# Mutating a nanobody against an Fe-S metabolism protein

The target was an Fe-S metabolism associated domain-containing protein, or possibly one domain of it: MGGMTDQPAPMPVLADLQEEYEFLDADDRYRLLIDLGRGLEDMPDALKTDTTLVRGCSAAVWVYPTVLDDGRLHFLADSNAAITKGIIALVLLTVQDRAPAEIGATDIEGALAPFDLKNQLSSNRTQGIPNMIALIRETAARYA

The starting nanobody, numbered sequentially along its chain, was: EVQLVESGGGLVQAGGSLRLSCVASGITISNDILAWYRQPPGNERDWVATIDDDRTRYADSVKGRFTVSRDNAKNTLYLQMNSLEPEDTATYYCWDLDEDIWGQGTLVTVSS

The predicted pose of the binder on its target:
């Protein structure tokens, strides 16, 4: 029985987000990405280190894996640029709270392709995405 | 403190021109995605123009009349508005999409 006190905040579903994004003009796409980034889970400053820093990104990007009780991975991530937080949020929607083997089998690039990020954003915003994906896959391989 | 401050608004006759400025302090905007928005009286905030690196984009209603630019040495975003029409009457805001901050706005009133 659903009550007012037990309802969690809505989490975006990647497919629903893709459906919305597909019909937005370029400006509304920027706003959607910014709003998505505002929803990122807070990352404690203590976790933002040289070790958690993703290389090759023009803005600072940090990613830190945690392991849930059942072995699924839960990533904390942040950036110092709001639009980049939106990109991070999109990437995390493809892999968050999944078992390491599931993450390893996920076509992350294919899931992101409908968002057309390279046409939406300049190259210095998107050139770090492959490194972020590689880090996530490497992390999943280590926990498998 | 980080802030964006718009200026250059005022009362102008239709057909006239204005140049708006958005001066940033506490941040460097040279590599940021920046935009101008406007809010006509009693209406929602509408997109006007965006600059991302050297790429500029404009709303259809302002194409050919407005030009967005930035001067990195002055840490300032500009909007050159020509051939102003009464429907351009609005409060104009700048938005830094990287920092996710807005200015307080500058009022433009275009009289017929």
């Amino acid at each position: 029985m659903g009550g007012m006190t037990d309802q969690p905040a809505p989490m975006p579903v990647l497919a629903d987000l893709q459906e919305e994004y597909e019909f937005l003009d370029a400006d509304d796409r920027y706003r959607l990405l910014i709003d998505l980034g505002r929803g990122l889970e807070d990352m404690p400053d203590a976790l933002k280190t040289d070790t958690t820093l993703v290389r090759g990104c023009s803005a600072a990007v940090w990613v830190y894996p945690t392991v849930l009780d059942d072995g699924r991975l839960h990533f904390l991530a942040d950036s110092n640029a709001a639009i980049t937080k939106g990109i991070i949020a999109l990437v995390l929607l493809t892999v968050q709270d999944r078992a390491p083997a599931e993450i390893g089998a996920t076509d992350i690039e294919g899931a992101l392709a409908p968002f057309d990020l390279k046409n939406q954003l300049s190259s210095n915003r998107t050139q770090g995405i492959p490194n972020m994906i590689a880090l996530i896959r490497e992390t999943a391989a280590r926990y498998a | 403190e980080v802030q964006l401050v718009e200026s250059g608004g005022g009362l102008v006759q239709a057909g006239g021109s204005l140049r708006l400025s958005c001066v940033a302090s506490g941040i460097t905007i040279s590599n940021d995605i920046l935009a101008w928005y406007r809010q006509p009286p009693g209406n929602e905030r509408d997109w006007v123009a965006t600059i991302d690196d050297d790429r500029t984009r404009y709303a259809d209603s302002v194409k050919g009349r407005f030009t967005v630019s930035r001067d990195n040495a002055k840490n300032t975003l500009y909007l050159q508005m020509n051939s102003l029409e009464p429907e351009d009457t609005a409060t104009y805001y700048c938005w830094d999409l990287d920092e996710d901050i807005w200015g307080q706005g500058t009022l433009v009133t275009v009289s017929s």

Every structure and every effect on binding described here came from computation rather than experiment.

Trial 1. According to the structural model, D52R+D98I greatly decreased binding. In the parent (the best design so far), Asp52 in CDR2 hydrogen-bonded to the target's Ser122. Asp98 in CDR3 touched the target's Ala81, made a backbone hydrogen bond with Ala82 and formed a salt bridge with Arg125. The variant had no reliable pose. Trading two acids for a base and a hydrophobe probably suited this polar patch poorly, but the two effects could not be separated.

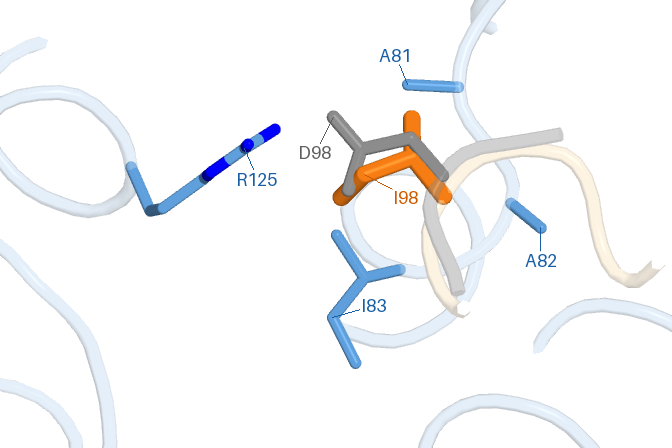
D98I laid onto the parent's pose near Ala81, Ala82, Ile83 and Arg125, with the old side chain gray, the new one orange and target residues blue. Only one of the repeated predictions is pictured each time, with dashes for its possible hydrogen bonds; a bond that most other predictions lack is treated as absent in the text.

Trial 2. The L97Q variant was expected to bind far less tightly than the parent. Leu97 in CDR3 had rested against the target's Tyr30, and with glutamine the complex could not be placed with confidence. A polar amide may have been a poor substitute for leucine's hydrocarbon against an aromatic ring.

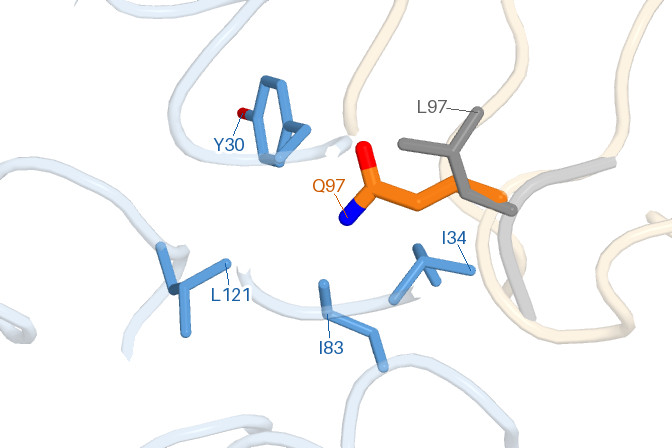
L97Q laid onto the parent's pose near the target's Tyr30, Ile34, Ile83 and Leu121.

Trial 3. L97W was a weaker predicted binder, though the drop was smaller than with glutamine. Tryptophan offered a large hydrophobic surface in place of the leucine that met the target's Tyr30, yet its pose was also uncertain. Together, the two substitutions suggested that this position needed both nonpolar character and moderate size.

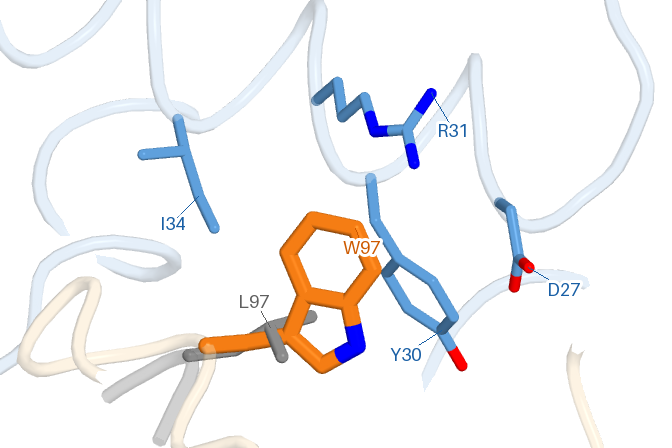
L97W with the target's Asp27, Tyr30, Arg31 and Ile34.

Trial 4. The T50V+R55M variant showed improved binding in the model. In CDR2, Val50 kept threonine's contact with the target's Tyr30 while replacing a hydroxyl with a methyl group. Arg55 had hydrogen-bonded to the backbone of the target's Asn119, whereas Met55 lay against Leu121. Better nonpolar packing was a plausible explanation, although neither mutation was tested alone. Both were carried forward.

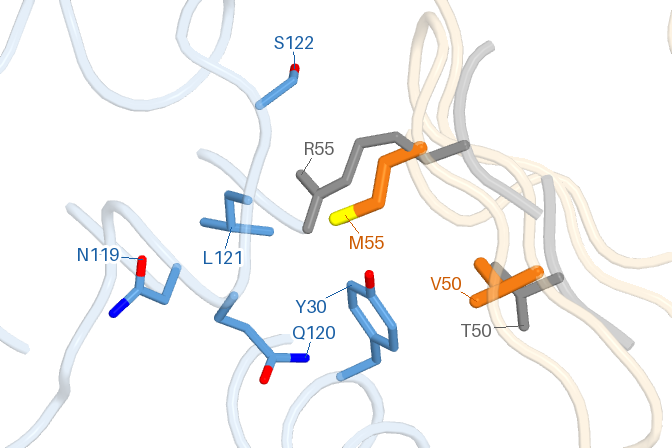
T50V+R55M with the target's Tyr30 and Asn119 through Ser122.

Trial 5. The model indicated that R57H increased binding. In the new parent, Arg57 in CDR2 touched the target's Ala26 and hydrogen-bonded to the Asn119 backbone. His57 instead nestled against Ala26, Asp27 and Tyr30 and hydrogen-bonded to Asp27, so a compact polar ring seemed to fit this helix well. The pose also shifted. The nanobody's Asp46 and Trp47 engaged the target's Arg31 as Trp95 left it, and Asp52 gave up some contact with the target's Ser122 while gaining a hydrogen bond to Tyr30. His57 was kept.

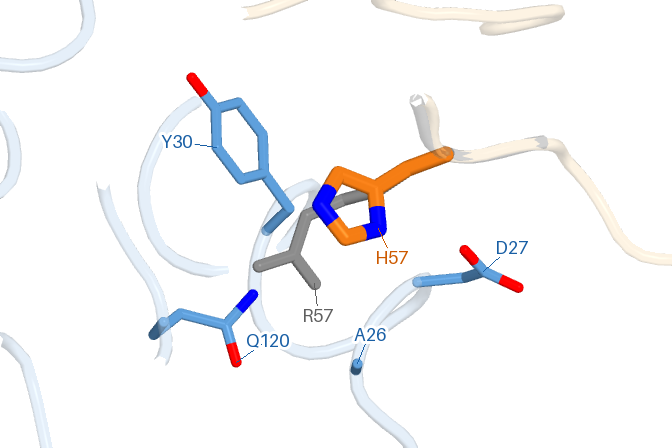
R57H with the target's Ala26, Asp27, Tyr30 and Gln120, the old binder laid onto the new pose.

Trial 6. The D100G variant was predicted to bind much less tightly than the parent. Asp100 in CDR3 had begun with a salt bridge to the target's Arg38, but by now it only grazed Asn80. Gly100 made no lasting contact, and the nanobody's Trp95 lost its hold on the target's Ile34. Glycine may have loosened the loop, since so faint a direct contact could hardly explain the loss.

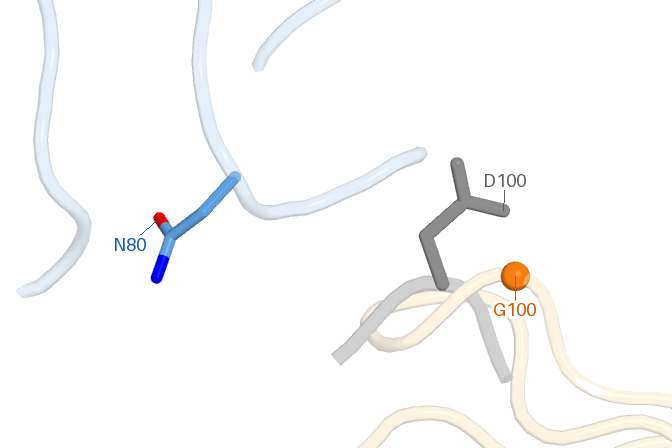
D100G beside the target's Asn80.

Trial 7. I33Q+W95F came out as a much weaker binder in the calculations. Ile33 in CDR1 had touched the target's Ile83 and Arg125. Gln33 kept both contacts and added hydrogen bonds to Tyr30 and the Ile83 backbone. Trp95 in CDR3 had covered the target's Ile34, Arg38 and Ala82, but the smaller Phe95 only brushed Arg38. Among other changes, the nanobody's Asp52 traded the target's Tyr30 for a salt bridge with Arg125. The new polar contacts may not have repaid the lost packing, though neither mutation could be blamed individually.

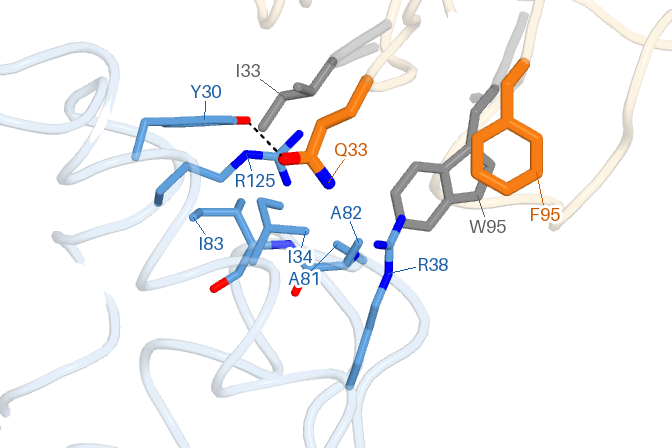
I33Q+W95F with target residues including Tyr30, Ile34, Arg38, Ala82, Ile83 and Arg125.

Trial 8. The D52N+D100W variant showed sharply reduced predicted binding. The parent's Asp52 hydrogen-bonded to the target's Tyr30 and Ser122, while its Asp100 sat at the fringe near the target's Asn80. No dependable pose emerged for the variant. The pair removed two negative charges and added a bulky ring, and any of these changes could have mattered.

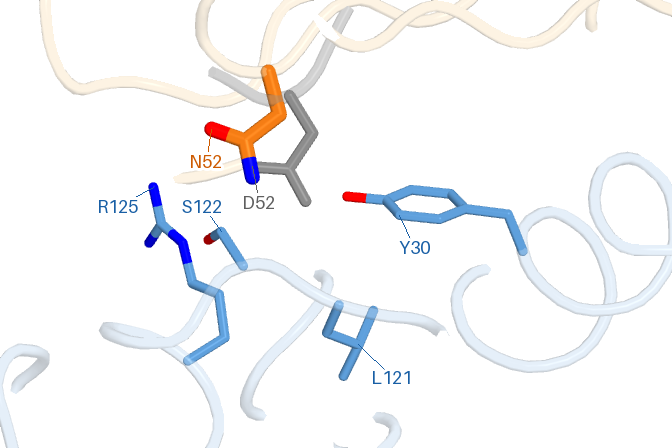
D52N laid onto the parent's pose near the target's Tyr30, Leu121, Ser122 and Arg125.

Trial 9. According to the model, D98Y strongly decreased binding. The parent's Asp98 formed a salt bridge with the target's Arg125, which neutral tyrosine could not reproduce, and the variant's placement was uncertain. This single mutation suggested that a small acid suited the position, whether for its charge, its size or both.

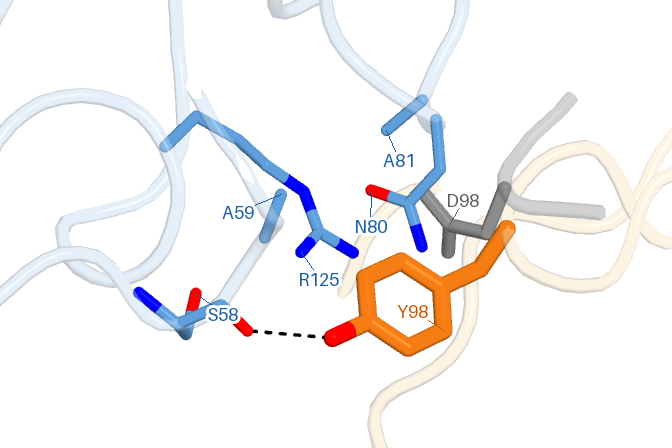
D98Y with the target's Ser58, Ala59, Asn80, Ala81 and Arg125.

Trial 10. The D32Y+V50M variant was expected to bind less tightly than the parent. Position 32 in CDR1 hardly reached the target's Arg125 as either aspartate or tyrosine. Met50 extended valine's contact with the target's Tyr30 to Asp27, and the pose moved. The nanobody's Tyr37 gained hydrogen bonds to the target's Asp27 and Arg31, but His57 lost its bond to Asp27, and Asp46 and Trp47 let go of Arg31. The longer methionine may have crowded the site, although a cost from Tyr32 was also possible.

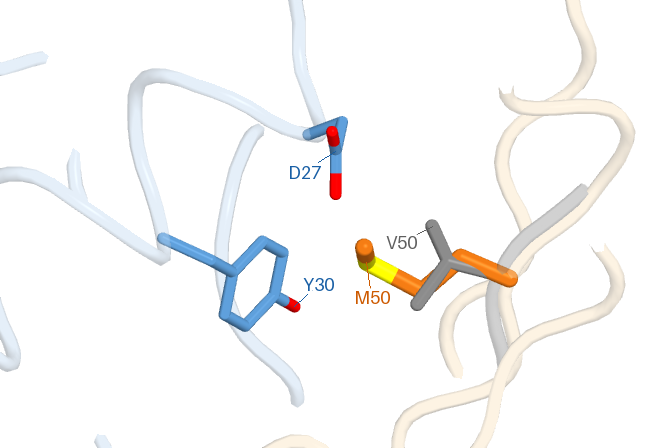
V50M with the target's Asp27 and Tyr30, the old binder laid onto the new pose.

Trial 11. D32F+D98Q was a far weaker predicted binder. The nanobody's Phe32 skimmed the target's Asn80 instead of Arg125, and Gln98 lay against Asn80 and Ala81 without aspartate's salt bridge to Arg125. The nanobody's Asp52 picked up that arginine but lost a hydrogen bond to Ser122, while its Asn31 lost a backbone bond to Arg125. The result fitted a preference for aspartate at 98, with the caveat that position 32 changed too.

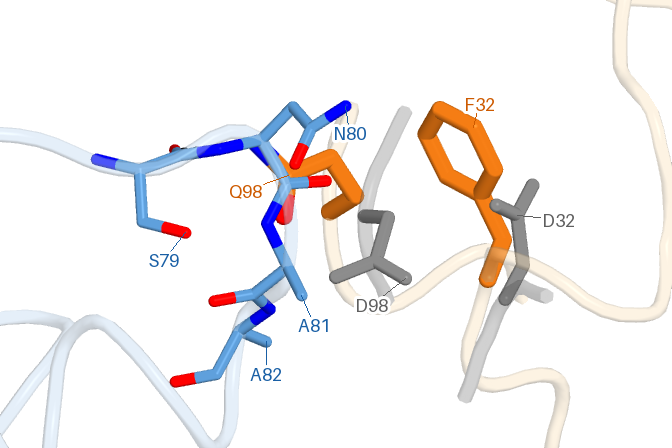
D32F+D98Q with the target's Ser79, Asn80, Ala81 and Ala82, the old binder laid onto the new pose.

Trial 12. The Y58D variant showed greatly improved binding in the model. Tyr58 in CDR2 had made a backbone hydrogen bond to the target's Asp27, whereas Asp58 had no persistent target contact. The pose shifted, bringing the framework's Tyr37 onto the target's Asp27 with a hydrogen bond, and Trp47 onto Asp25. The nanobody's Asp46 and Trp47 released the target's Arg31, and Ile33 left Arg125. The benefit was presumably indirect, as the contacts at 58 did not explain it. This variant became the parent.

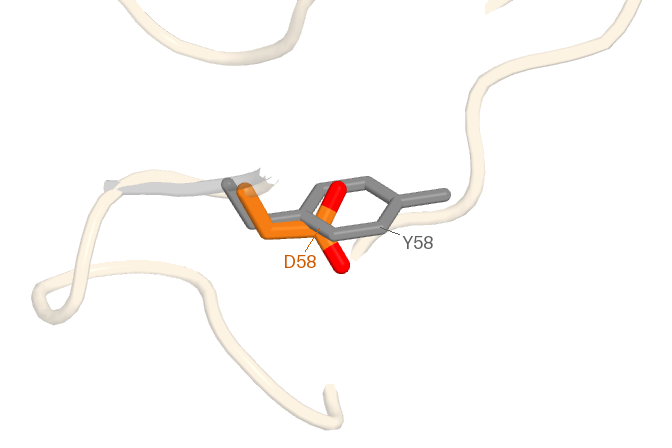
Y58D, with the old binder laid onto the new pose and no target residue close enough to draw.

Trial 13. The structural model indicated that N31F greatly decreased binding. In CDR1, both Asn31 and Phe31 made a backbone hydrogen bond to the target's Arg125, so the contacts left the loss unexplained. A large hydrophobic ring may simply have suited this loop position less well than a small polar group.

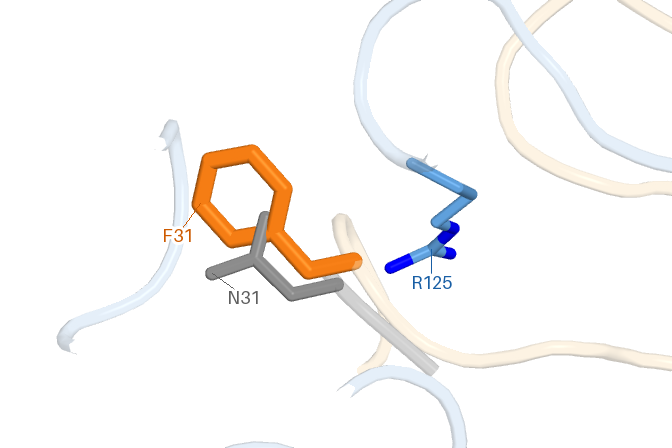
N31F beside the target's Arg125.

Trial 14. The D52Y variant was predicted to bind far less tightly than the parent. By this point the nanobody's Asp52 hydrogen-bonded to the target's Tyr30 and to both the side chain and backbone of Ser122, and formed a salt bridge with Arg125. With tyrosine, the model found no convincing pose. A large neutral ring probably could not replace a carboxylate in that close network.

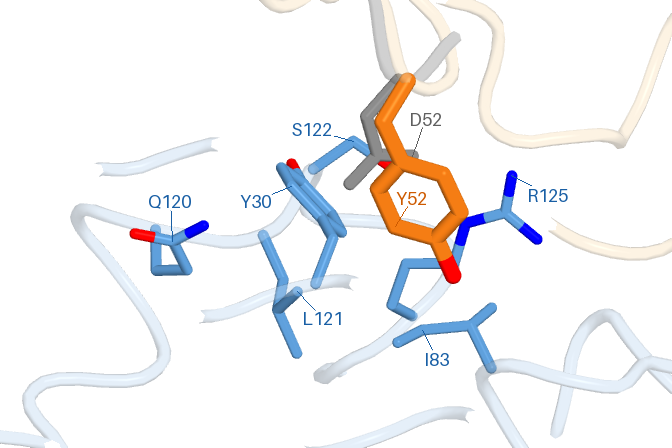
D52Y laid onto the parent's pose near target residues including Tyr30, Ser122 and Arg125.

Trial 15. D52N on its own was a much weaker binder by computation. Asparagine nearly matches aspartate in shape, but it lacks the charge and swaps a hydrogen-bond acceptor for a donor. The parent's network with the target's Tyr30, Ser122 and Arg125 gave way to an uncertain pose. That even this conservative change was costly pointed to the carboxylate itself, beyond any question of size.

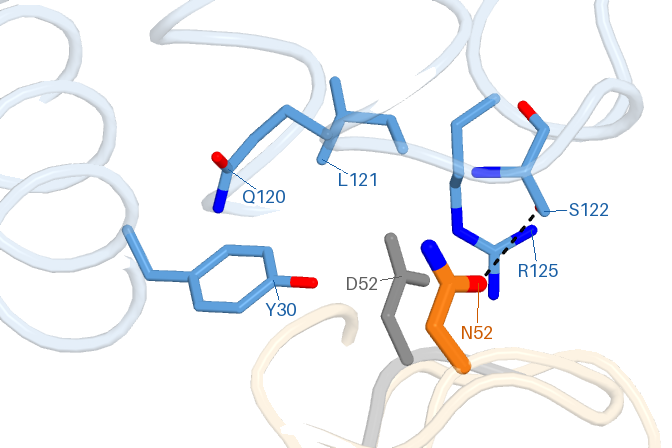
D52N with the target's Tyr30, Gln120, Leu121, Ser122 and Arg125.

The best design came from trial 12 and carried T50V+R55M+R57H+Y58D. Its interface was modelled with confidence, and it was predicted to bind far better than the starting nanobody.

Its sequence was: EVQLVESGGGLVQAGGSLRLSCVASGITISNDILAWYRQPPGNERDWVAVIDDDMTHDADSVKGRFTVSRDNAKNTLYLQMNSLEPEDTATYYCWDLDEDIWGQGTLVTVSS

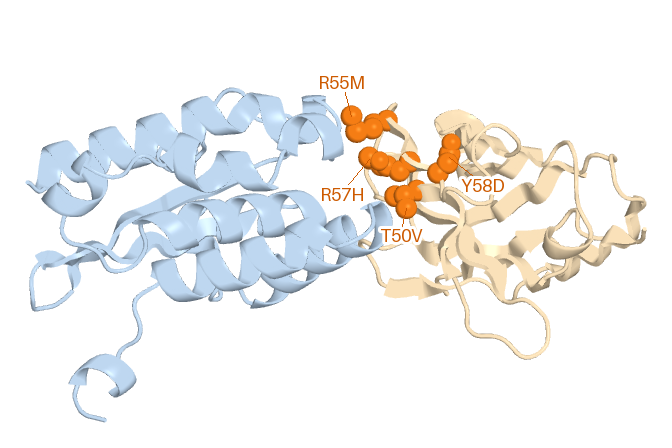
The final complex, with the target pale blue, the binder pale orange and side chains that differ from the start as orange spheres.

The predictions favored a binder that surrounded the target's Tyr30 and reached across to the stretch from Asn119 to Arg125. The clearest requirement was aspartate at binder position 52, linking the target's Tyr30, Ser122 and Arg125. Around it, the favored set was a compact valine at 50 against the target's Asp27 and Tyr30, a flexible nonpolar methionine at 55 along Asn119 to Ser122, and histidine at 57 against Ala26, Tyr30 and Gln120. Aspartate was preferred to tyrosine at 58 despite making no steady contact.

Elsewhere, the framework aromatics Tyr37 and Trp47, never varied, covered the target's Asp25 to Asp27. The binder's hydrophobic Ile33 met the target's Tyr30 and Ile83, Trp95 met Arg31, and the medium-sized Leu97 met Ile34. Its Asp98, finally resting on the target's Ala82, was preferred in every comparison.

The predictions argued against replacing the acids at binder positions 52, 98 and 100, putting glutamine or tryptophan at 97, or putting phenylalanine at 31. Aromatics at 32, glutamine at 33, methionine at 50 and phenylalanine at 95 were disfavored too, but only in paired mutations, so those warnings were less certain.